Q: What surface does the binder cover? The target is a head-tail adaptor protein from Spirosoma, possibly one domain of it, and the binder is a nanobody.

Target sequence: MIKQYPYQLWVLAVAESDVDNQGNFLESESQFVLTASCRDEANTGGQTVQLADSSTIKYDTLIQLPKSCPVIEAGASIKVLDGSTLRVEGIVKRFSRDQLHCRLWV

Starting nanobody: QVQLVESGGGLVQPGGSLRLSCAASGFTSSAFVTNWYRQVPGQGLEWVTSIFPDGETLYADSVKGRFTVSRDNPKSTVSLQMNSLKPEDTGVYYCMALIKGGRFSYHWGQGTQVTVSS

Modelled complex:
Amino acid sequence: MIKQYPYQLWVLAVAESDVDNQGNFLESESQFVLTASCRDEANTGGQTVQLADSSTIKYDTLIQLPKSCPVIEAGASIKVLDGSTLRVEGIVKRFSRDQLHCRLWV
Amino acid sequence: QVQLVESGGGLVQPGGSLRLSCAASGFTSSAFVTNWYRQVPGQGLEWVTSIFPDGETLYADSVKGRFTVSRDNPKSTVSLQMNSLKPEDTGVYYCMALIKGGRFSYHWGQGTQVTVSS
Repeated sequence: MIKQYPYQLWVLAVAESDVDNQGNFLESESQFVLTASCRDEANTGGQTVQLADSSTIKYDTLIQLPKSCPVIEAGASIKVLDGSTLRVEGIVKRFSRDQLHCRLWV
Repeated sequence: QVQLVESGGGLVQPGGSLRLSCAASGFTSSAFVTNWYRQVPGQGLEWVTSIFPDGETLYADSVKGRFTVSRDNPKSTVSLQMNSLKPEDTGVYYCMALIKGGRFSYHWGQGTQVTVSS
């Protein structure tokens, strides 16, 4: 059986208690946390994506996610795993919530 | 302020069942992901199961078919039904919520002991 989202997206998150007096998170208590199911697709065609400042950039991997996934903003560190196997690691370039899916460009 | 409180742990014989609960307060009406982990003696922290906002669930291979995770949104609780328990399931079970404020943050509960022994 072919699953639509057979892989797992992990996002770097911080522990609650690691916030300074100005509300900034401290890196000493960061870890990757399972965030959503997903499917990654390599960008073999050299396509680009438009960023929030209207510039364009090439991306390495497009990740599709269920519509219900949380917003994963540009700059977030992510991994895609298949069980214990690392498939993708990178920094999010753009996130989009569409009518049927979410998409994440890395 | 986010709080997670686990309950339902205890001593049970092999083949028995337990139902754990994770009560959450202090975050928005939809936690993004609730995870169950366990600390097994002599091993590191092990992922057990996850439940996502749309109700999708994932299970570690070691617990598939024996454990069931579910959510009661009105009560802000996540439950873990553990059936056919084995001695290797012994450990401290933690729930962990992934939440997004300005950044992604995670929040652990205090843990509940499960002991499977004759």

A: It covers a largely nonpolar patch of target strands, around Val11 to Ala15 and Gln31 to Ser37, bordered by loops carrying Glu16, Pro70 and Glu73. Numbering is sequential along each chain, without an antibody scheme. All structures and outcomes here come from computation, not from experiment.

Q: What does S105Y do? The binder's Ser105, in CDR3, rests against target Val14.

A: The modelled interface improves, and this variant becomes the current lead. Tyr105 touches the same valine, probably covering more of its nonpolar surface.

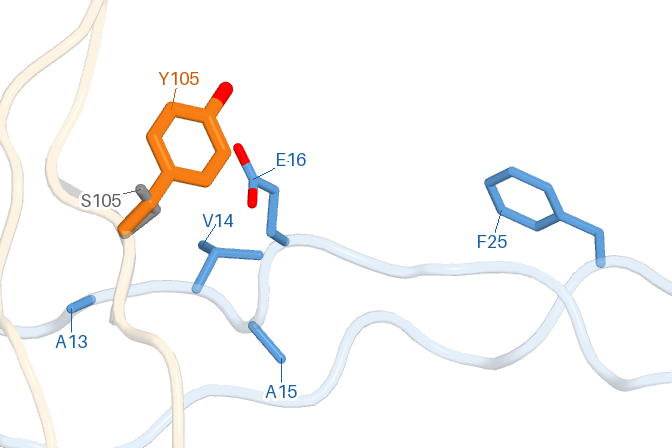
S105Y near target Val14 and Glu16, with the old side chain gray, the new one orange and target residues blue. Each close-up shows one of several predicted models, with close polar atoms joined by dashes; the text counts only contacts that most of the models share.

Q: Next is V33G/G101R. The binder's Val33, in CDR1, packs against target Thr35, while Gly101 in CDR3 has no stable contact.

A: Computed binding goes up, and both substitutions join the lead. Gly33 loses its contact, but Arg101 forms a salt bridge with target Glu16, which Tyr105 now also touches. The charge pair is a plausible cause, though neither substitution is seen alone.

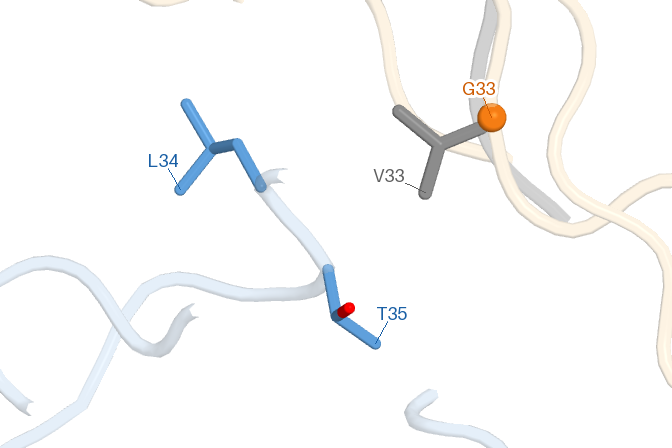
V33G beside target Leu34 and Thr35.

Q: And F52L/Y105L? Phe52 in CDR2 lies on target Leu34, Thr35 and Ala36, and Tyr105 on Val14 and Glu16.

A: Predicted binding is essentially unchanged, so the lead stays. Leu105 keeps both contacts, Leu52 loses Thr35, and the binder's Asp54 drops its hydrogen bond to target Ser68. Leucine seems an adequate nonpolar replacement at both sites.

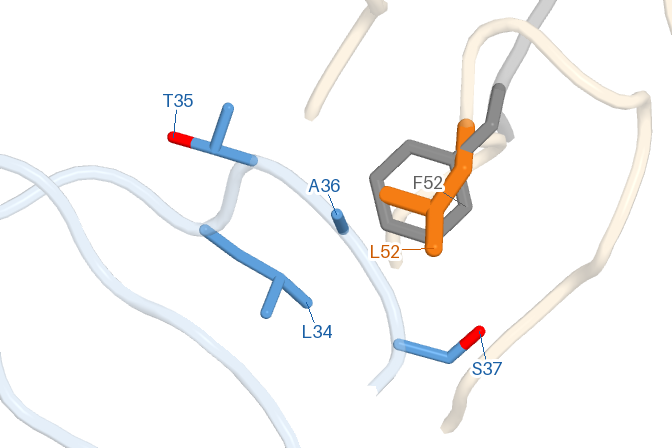
F52L with target Leu34, Thr35 and Ala36.

Q: What about F52L/Y106F? Alongside Phe52, this changes CDR3's Tyr106, which contacts target Ala13, Val14, Ala15, Ser30, Gln31 and Val33 and makes backbone hydrogen bonds with Val14 and Glu16.

A: The pair is predicted to be harmless, without displacing the lead. Leu52 holds only Ala36, but Phe106 keeps all the tyrosine's contacts, suggesting that the hydroxyl is dispensable.

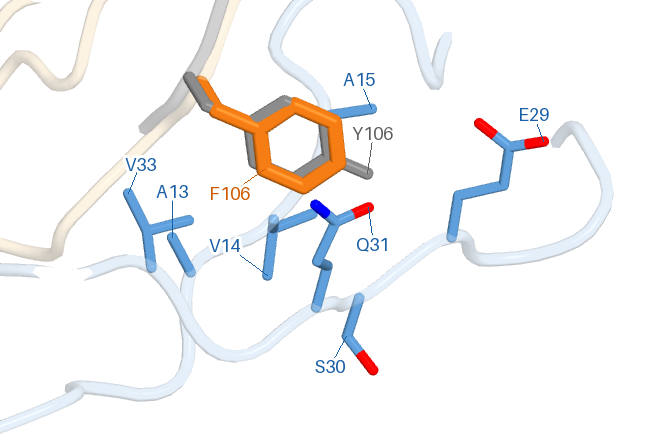
Y106F among target Ala13, Ala15, Gln31 and Val33.

Q: What happens with R103S? Arg103 in CDR3 only grazes target Val14.

A: Computed binding holds level, and the arginine stays. Ser103 makes no lasting contact, and Tyr105 leaves target Glu16. In this lead, position 103 appears to contribute little.

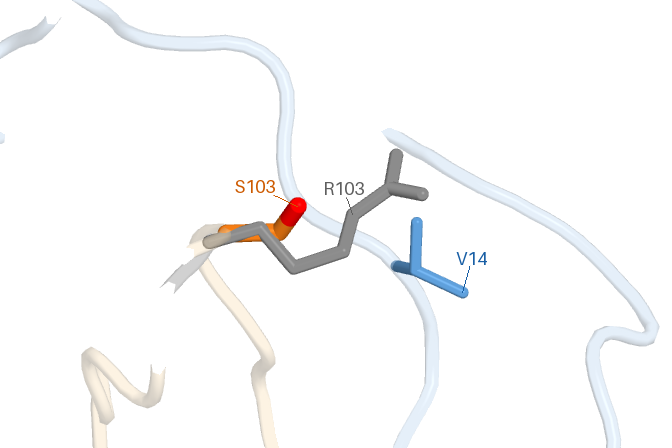
R103S near target Val14.

Q: How does L98I/Y106R fare? Leu98 in CDR3 packs against target Val33 and Thr35, and Tyr106 spans Ala13 to Val33.

A: The modelled interface deteriorates sharply. No reliable binding arrangement emerges, so there are no new contacts to interpret. A charge may suit the tyrosine's largely nonpolar site poorly, but isoleucine's branching could also contribute.

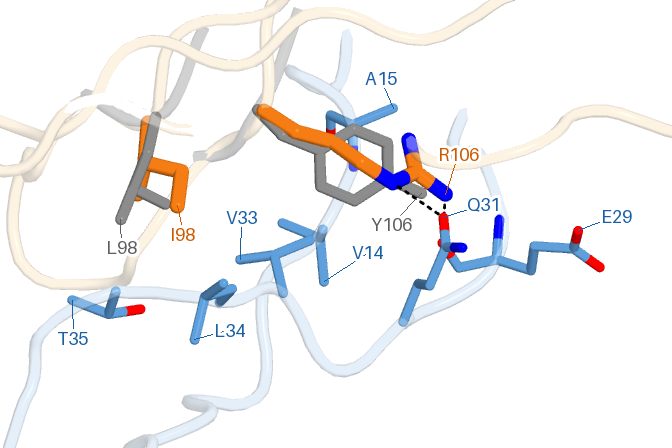
L98I/Y106R with target Ala15, Gln31, Val33 and Thr35.

Q: What does F52Q do to the place where Phe52 meets target Leu34, Thr35 and Ala36?

A: Predicted binding is reduced. Gln52 merely brushes those residues. Since leucine is tolerated in the earlier pairs, the site probably needs a nonpolar side chain, though not necessarily a ring.

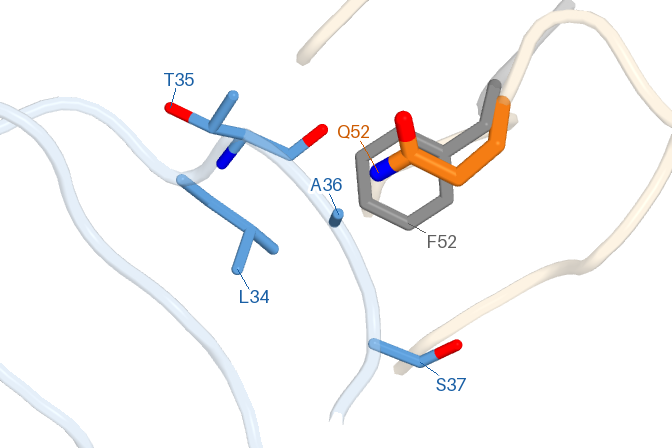
F52Q beside target Leu34, Thr35 and Ala36.

Q: Consider L98T/Y106W. Leu98 covers target Val33 and Thr35, and Tyr106 lies among Ala13, Ala15, Gln31 and Val33.

A: Computed binding goes down. Trp106 keeps most contacts and adds a hydrogen bond to the backbone of target Ala13, but Thr98 loses Thr35 and Phe52 loses Ala36. Either reduced packing at 98 or the bulkier ring could be responsible.

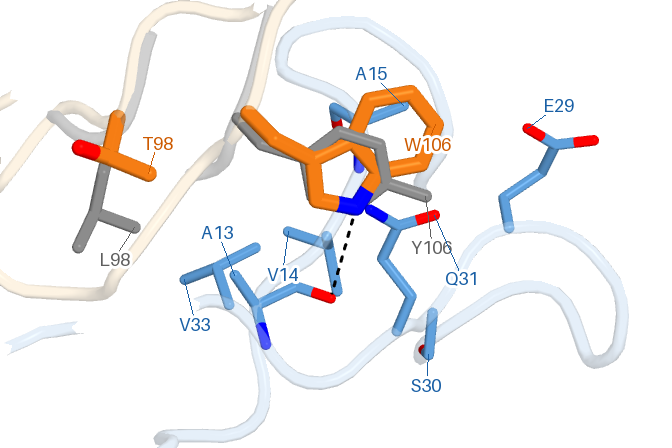
L98T/Y106W with target Ala13, Glu29, Gln31 and Val33.

Q: And G102Y/Y106V? Gly102 in CDR3 hardly reaches target Glu73, while Tyr106 packs broadly across the strands.

A: This variant is predicted to be harmful. Tyr102 still only skims Glu73. Val106 retains the backbone bonds but packs against just target Ala15 and Val33, so it is probably too small, although the substitutions cannot be separated.

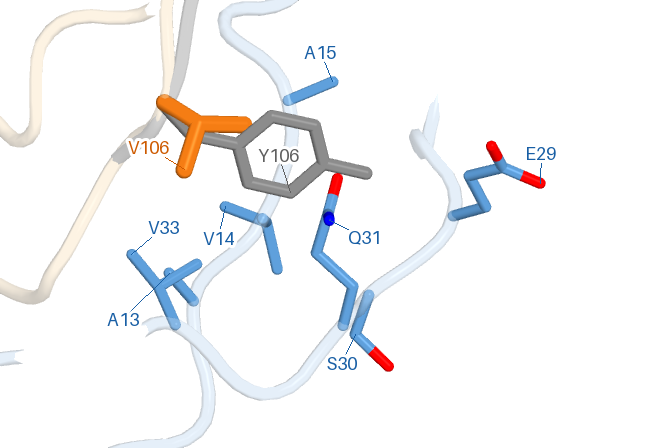
Y106V among target Ala13, Ala15, Gln31 and Val33.

Q: What about M96W? Met96 in CDR3 sits against target Val33.

A: Predicted binding is greatly reduced. Trp96 still touches Val33, but the binder's Leu58, Phe104 and Tyr106 lose target Leu34, Pro70 and Ser30, respectively. The rigid, bulky ring likely forces a shift where flexible methionine fits.

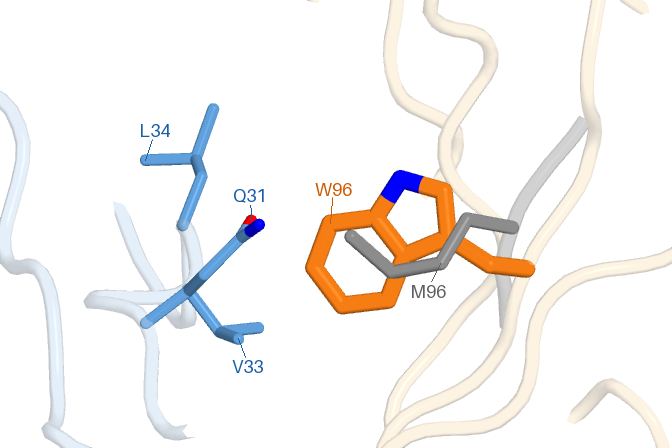
M96W near target Gln31, Val33 and Leu34.

Q: Next is A31I/F32N, in CDR1. The binder's Ala31 has no stable contact, and its Phe32 rests on target Pro70.

A: The modelled interface improves, making this the current lead. Ile31 makes no lasting contact, Asn32 keeps Pro70, and Phe104 regains its starting contact with target Thr35. The loops may settle better together, but the contacts do not clearly explain the gain.

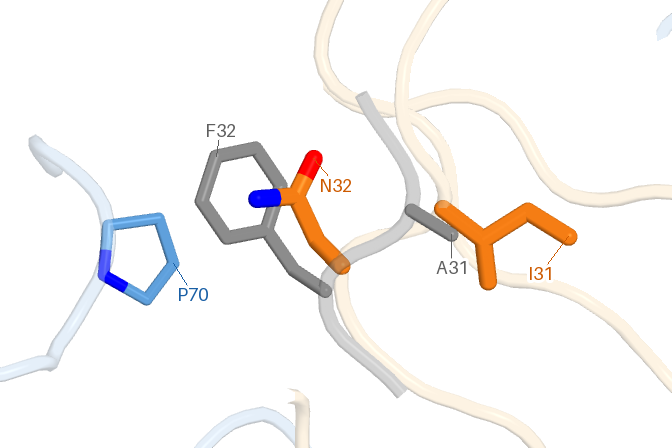
A31I/F32N near target Pro70.

Q: What does K100Y do? Lys100 in CDR3 packs against target Val71 and forms a salt bridge with Glu73.

A: Computed binding goes down. Tyr100 hydrogen-bonds to Glu73, but the charge pairing and Val71 contact disappear. A neutral hydroxyl is apparently a poorer partner for this acidic residue.

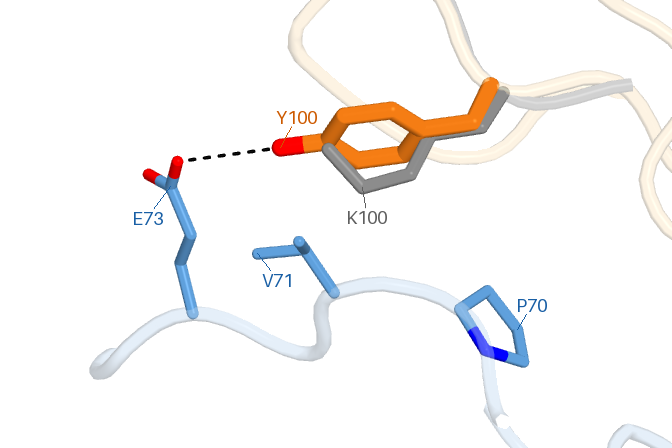
K100Y with target Pro70, Val71 and Glu73.

Q: And R103W/Y106K? In this lead, Arg103 touches target Val14 and forms a salt bridge with Glu27, while Tyr106 occupies its usual site.

A: The modelled interface deteriorates severely. Trp103 meets target Phe25 instead. Lys106 hydrogen-bonds to Gln31 and the Glu29 backbone but leaves Ala13, Ser30 and Val33. Lost nonpolar packing and the lost salt bridge may both matter.

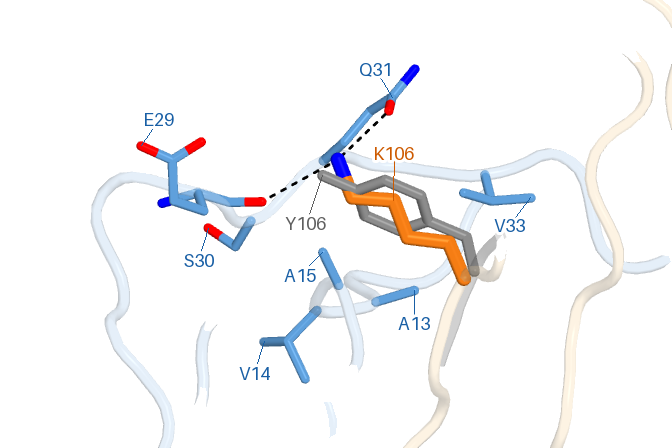
Y106K among target Ala13, Glu29, Gln31 and Val33.

Q: How does N32G/S50N fare? Asn32 contacts target Pro70, and Ser50 in CDR2 lightly touches target Leu34.

A: Predicted binding is reduced. Gly32 leaves Pro70 to the binder's Ile31, and Asn50 packs against Leu34 while Leu58 moves from it to target Gln8. A looser CDR1 or a polar amide beside leucine could explain the decline.

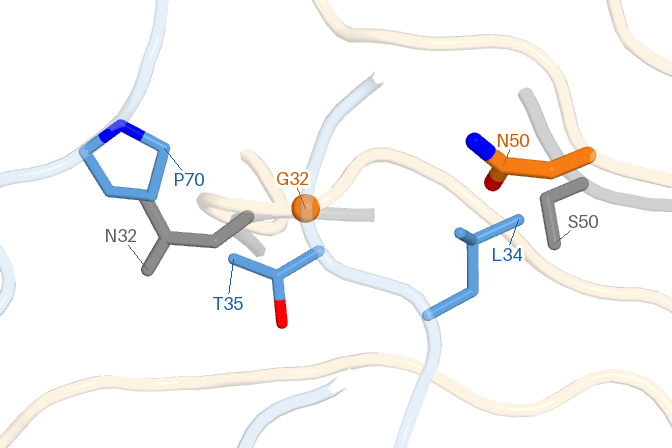
N32G/S50N with target Leu34, Thr35 and Pro70.

Q: What about L58V/I99L? Leu58 in CDR2 contacts target Leu34 and Ser37, and Ile99 in CDR3 grazes Glu16.

A: Computed binding stays about the same, and neither is kept. Val58 retains Leu34 and trades Ser37 for Gln8, Leu99 remains peripheral, and the binder's His107 hydrogen-bonds to Glu16. Both swaps preserve nonpolar character, which may explain the tolerance.

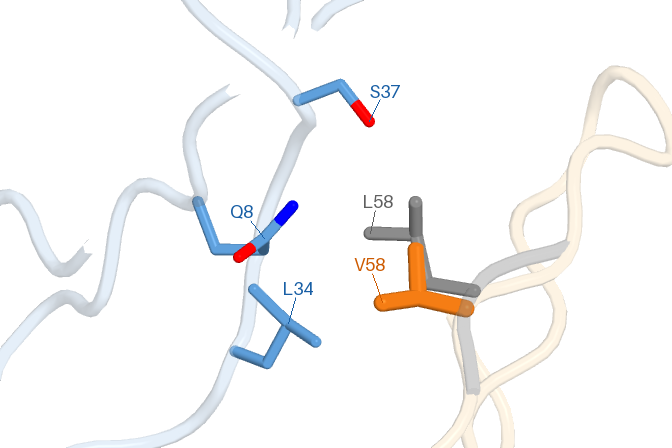
L58V near target Gln8, Leu34 and Ser37.

Q: And T34M/L58V? The binder's Thr34, in CDR1, has no stable contact, while Leu58 meets target Leu34 and Ser37.

A: The modelled interface is no better or worse, so the lead stands. Met34 finds no steady partner, and Val58 again touches target Gln8 and Leu34. His107's added contacts with Glu16 bring no evident net benefit.

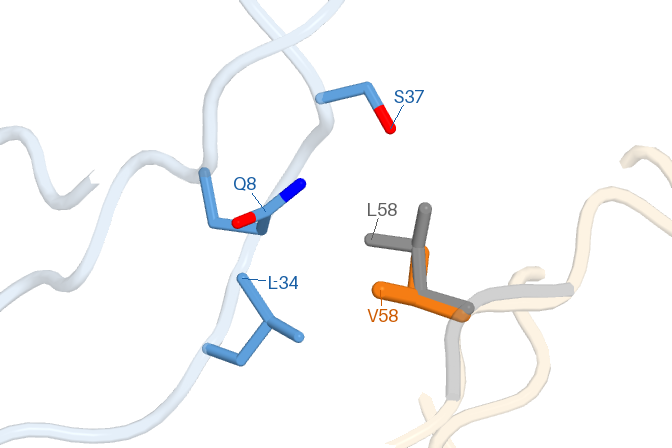
L58V with target Gln8, Leu34 and Ser37.

Q: What happens with T34M/I99L, where Thr34 makes no steady contact and Ile99 just reaches target Glu16?

A: Predicted binding is unchanged, as is the lead. Met34 and Leu99 engage the target no more than their predecessors, which likely explains the indifference.

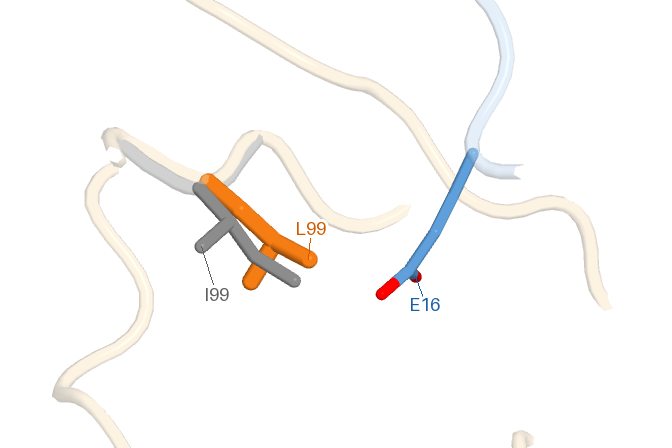
I99L near target Glu16.

Q: What does Y106E do? Tyr106 packs against target Ala13 to Ala15, Ser30, Gln31 and Val33.

A: Computed binding goes down steeply. Glu106 keeps the backbone bonds and hydrogen-bonds to Gln31, yet loses Ala13, Ser30 and Val33. This lone substitution suggests that backbone pairing cannot make up for putting a charge in the ring's place, particularly near acidic Glu16 and Glu29.

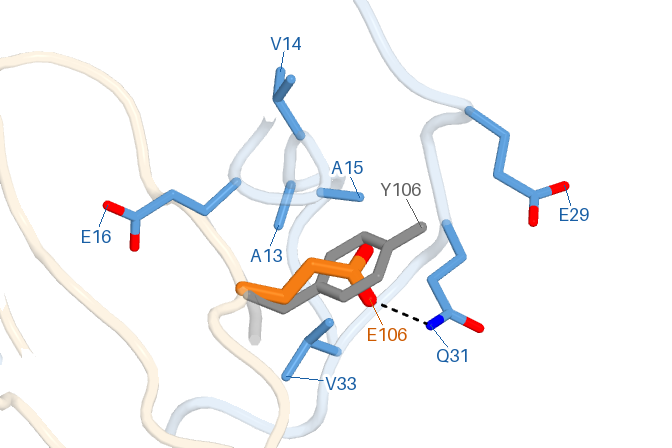
Y106E among target Ala13, Glu16, Glu29, Gln31 and Val33.

Q: And G102R/Y105V? Gly102 skims target Glu73, and Tyr105 rests on Val14.

A: The pair is predicted to be harmless but no help, so it is not kept. Arg102 only brushes target Gly23 and Glu73, Val105 touches Glu16 instead of Val14, and Lys100 loses Val71. Both substituted positions seem fairly accommodating.

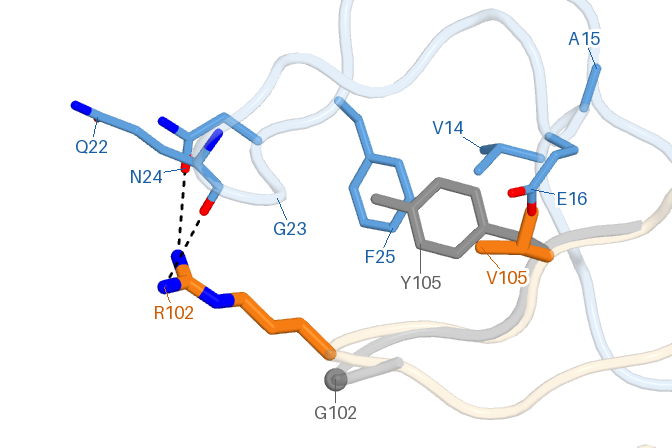
G102R/Y105V near target Val14, Glu16 and Gly23.

Q: Which design is best overall?

A: The lead carrying A31I/F32N/V33G/G101R/S105Y. Its predicted binding is greatly improved over the start, and its interface is modelled with confidence.

Final sequence: QVQLVESGGGLVQPGGSLRLSCAASGFTSSINGTNWYRQVPGQGLEWVTSIFPDGETLYADSVKGRFTVSRDNPKSTVSLQMNSLKPEDTGVYYCMALIKRGRFYYHWGQGTQVTVSS

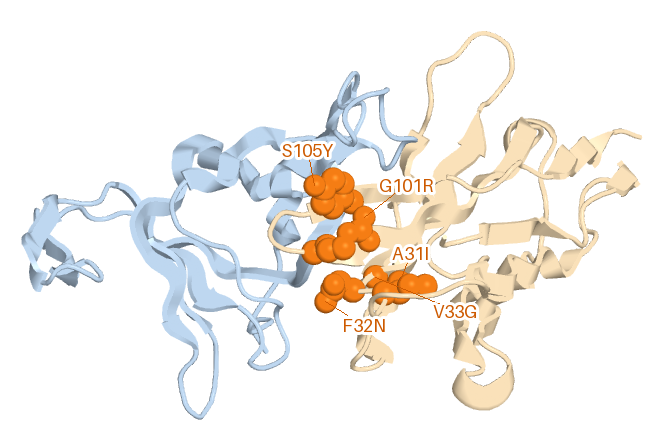
The final complex, with the target pale blue, the binder pale orange and side chains that differ from the start as orange spheres.

Q: What does this target want from a binder?

A: The predictions favor a CDR3 that pairs its backbone with target Val14 and Glu16 and lays aromatic rings across the strands. Position 106 suits tyrosine or phenylalanine. Phe104, never varied, reaches target Val11, Ala13, Thr35, Pro70 and Ile72.

Around that core, they favor Met96 and Leu98 against target Val33, and nonpolar side chains at 52 and 58 against target Leu34. At 105, tyrosine does better than serine, with leucine and valine tolerated in pairs. At the rim, Lys100 and Arg101 complement target Glu73 and Glu16. The CDR1 combination of Ile31, Asn32 and Gly33 is favored, though individual contributions are unresolved.

The predictions argue against tryptophan at 96, glutamine at 52, tyrosine at 100 and glutamate at 106. Every variant with a charged or small residue at 106 fares worse, even when new hydrogen bonds form.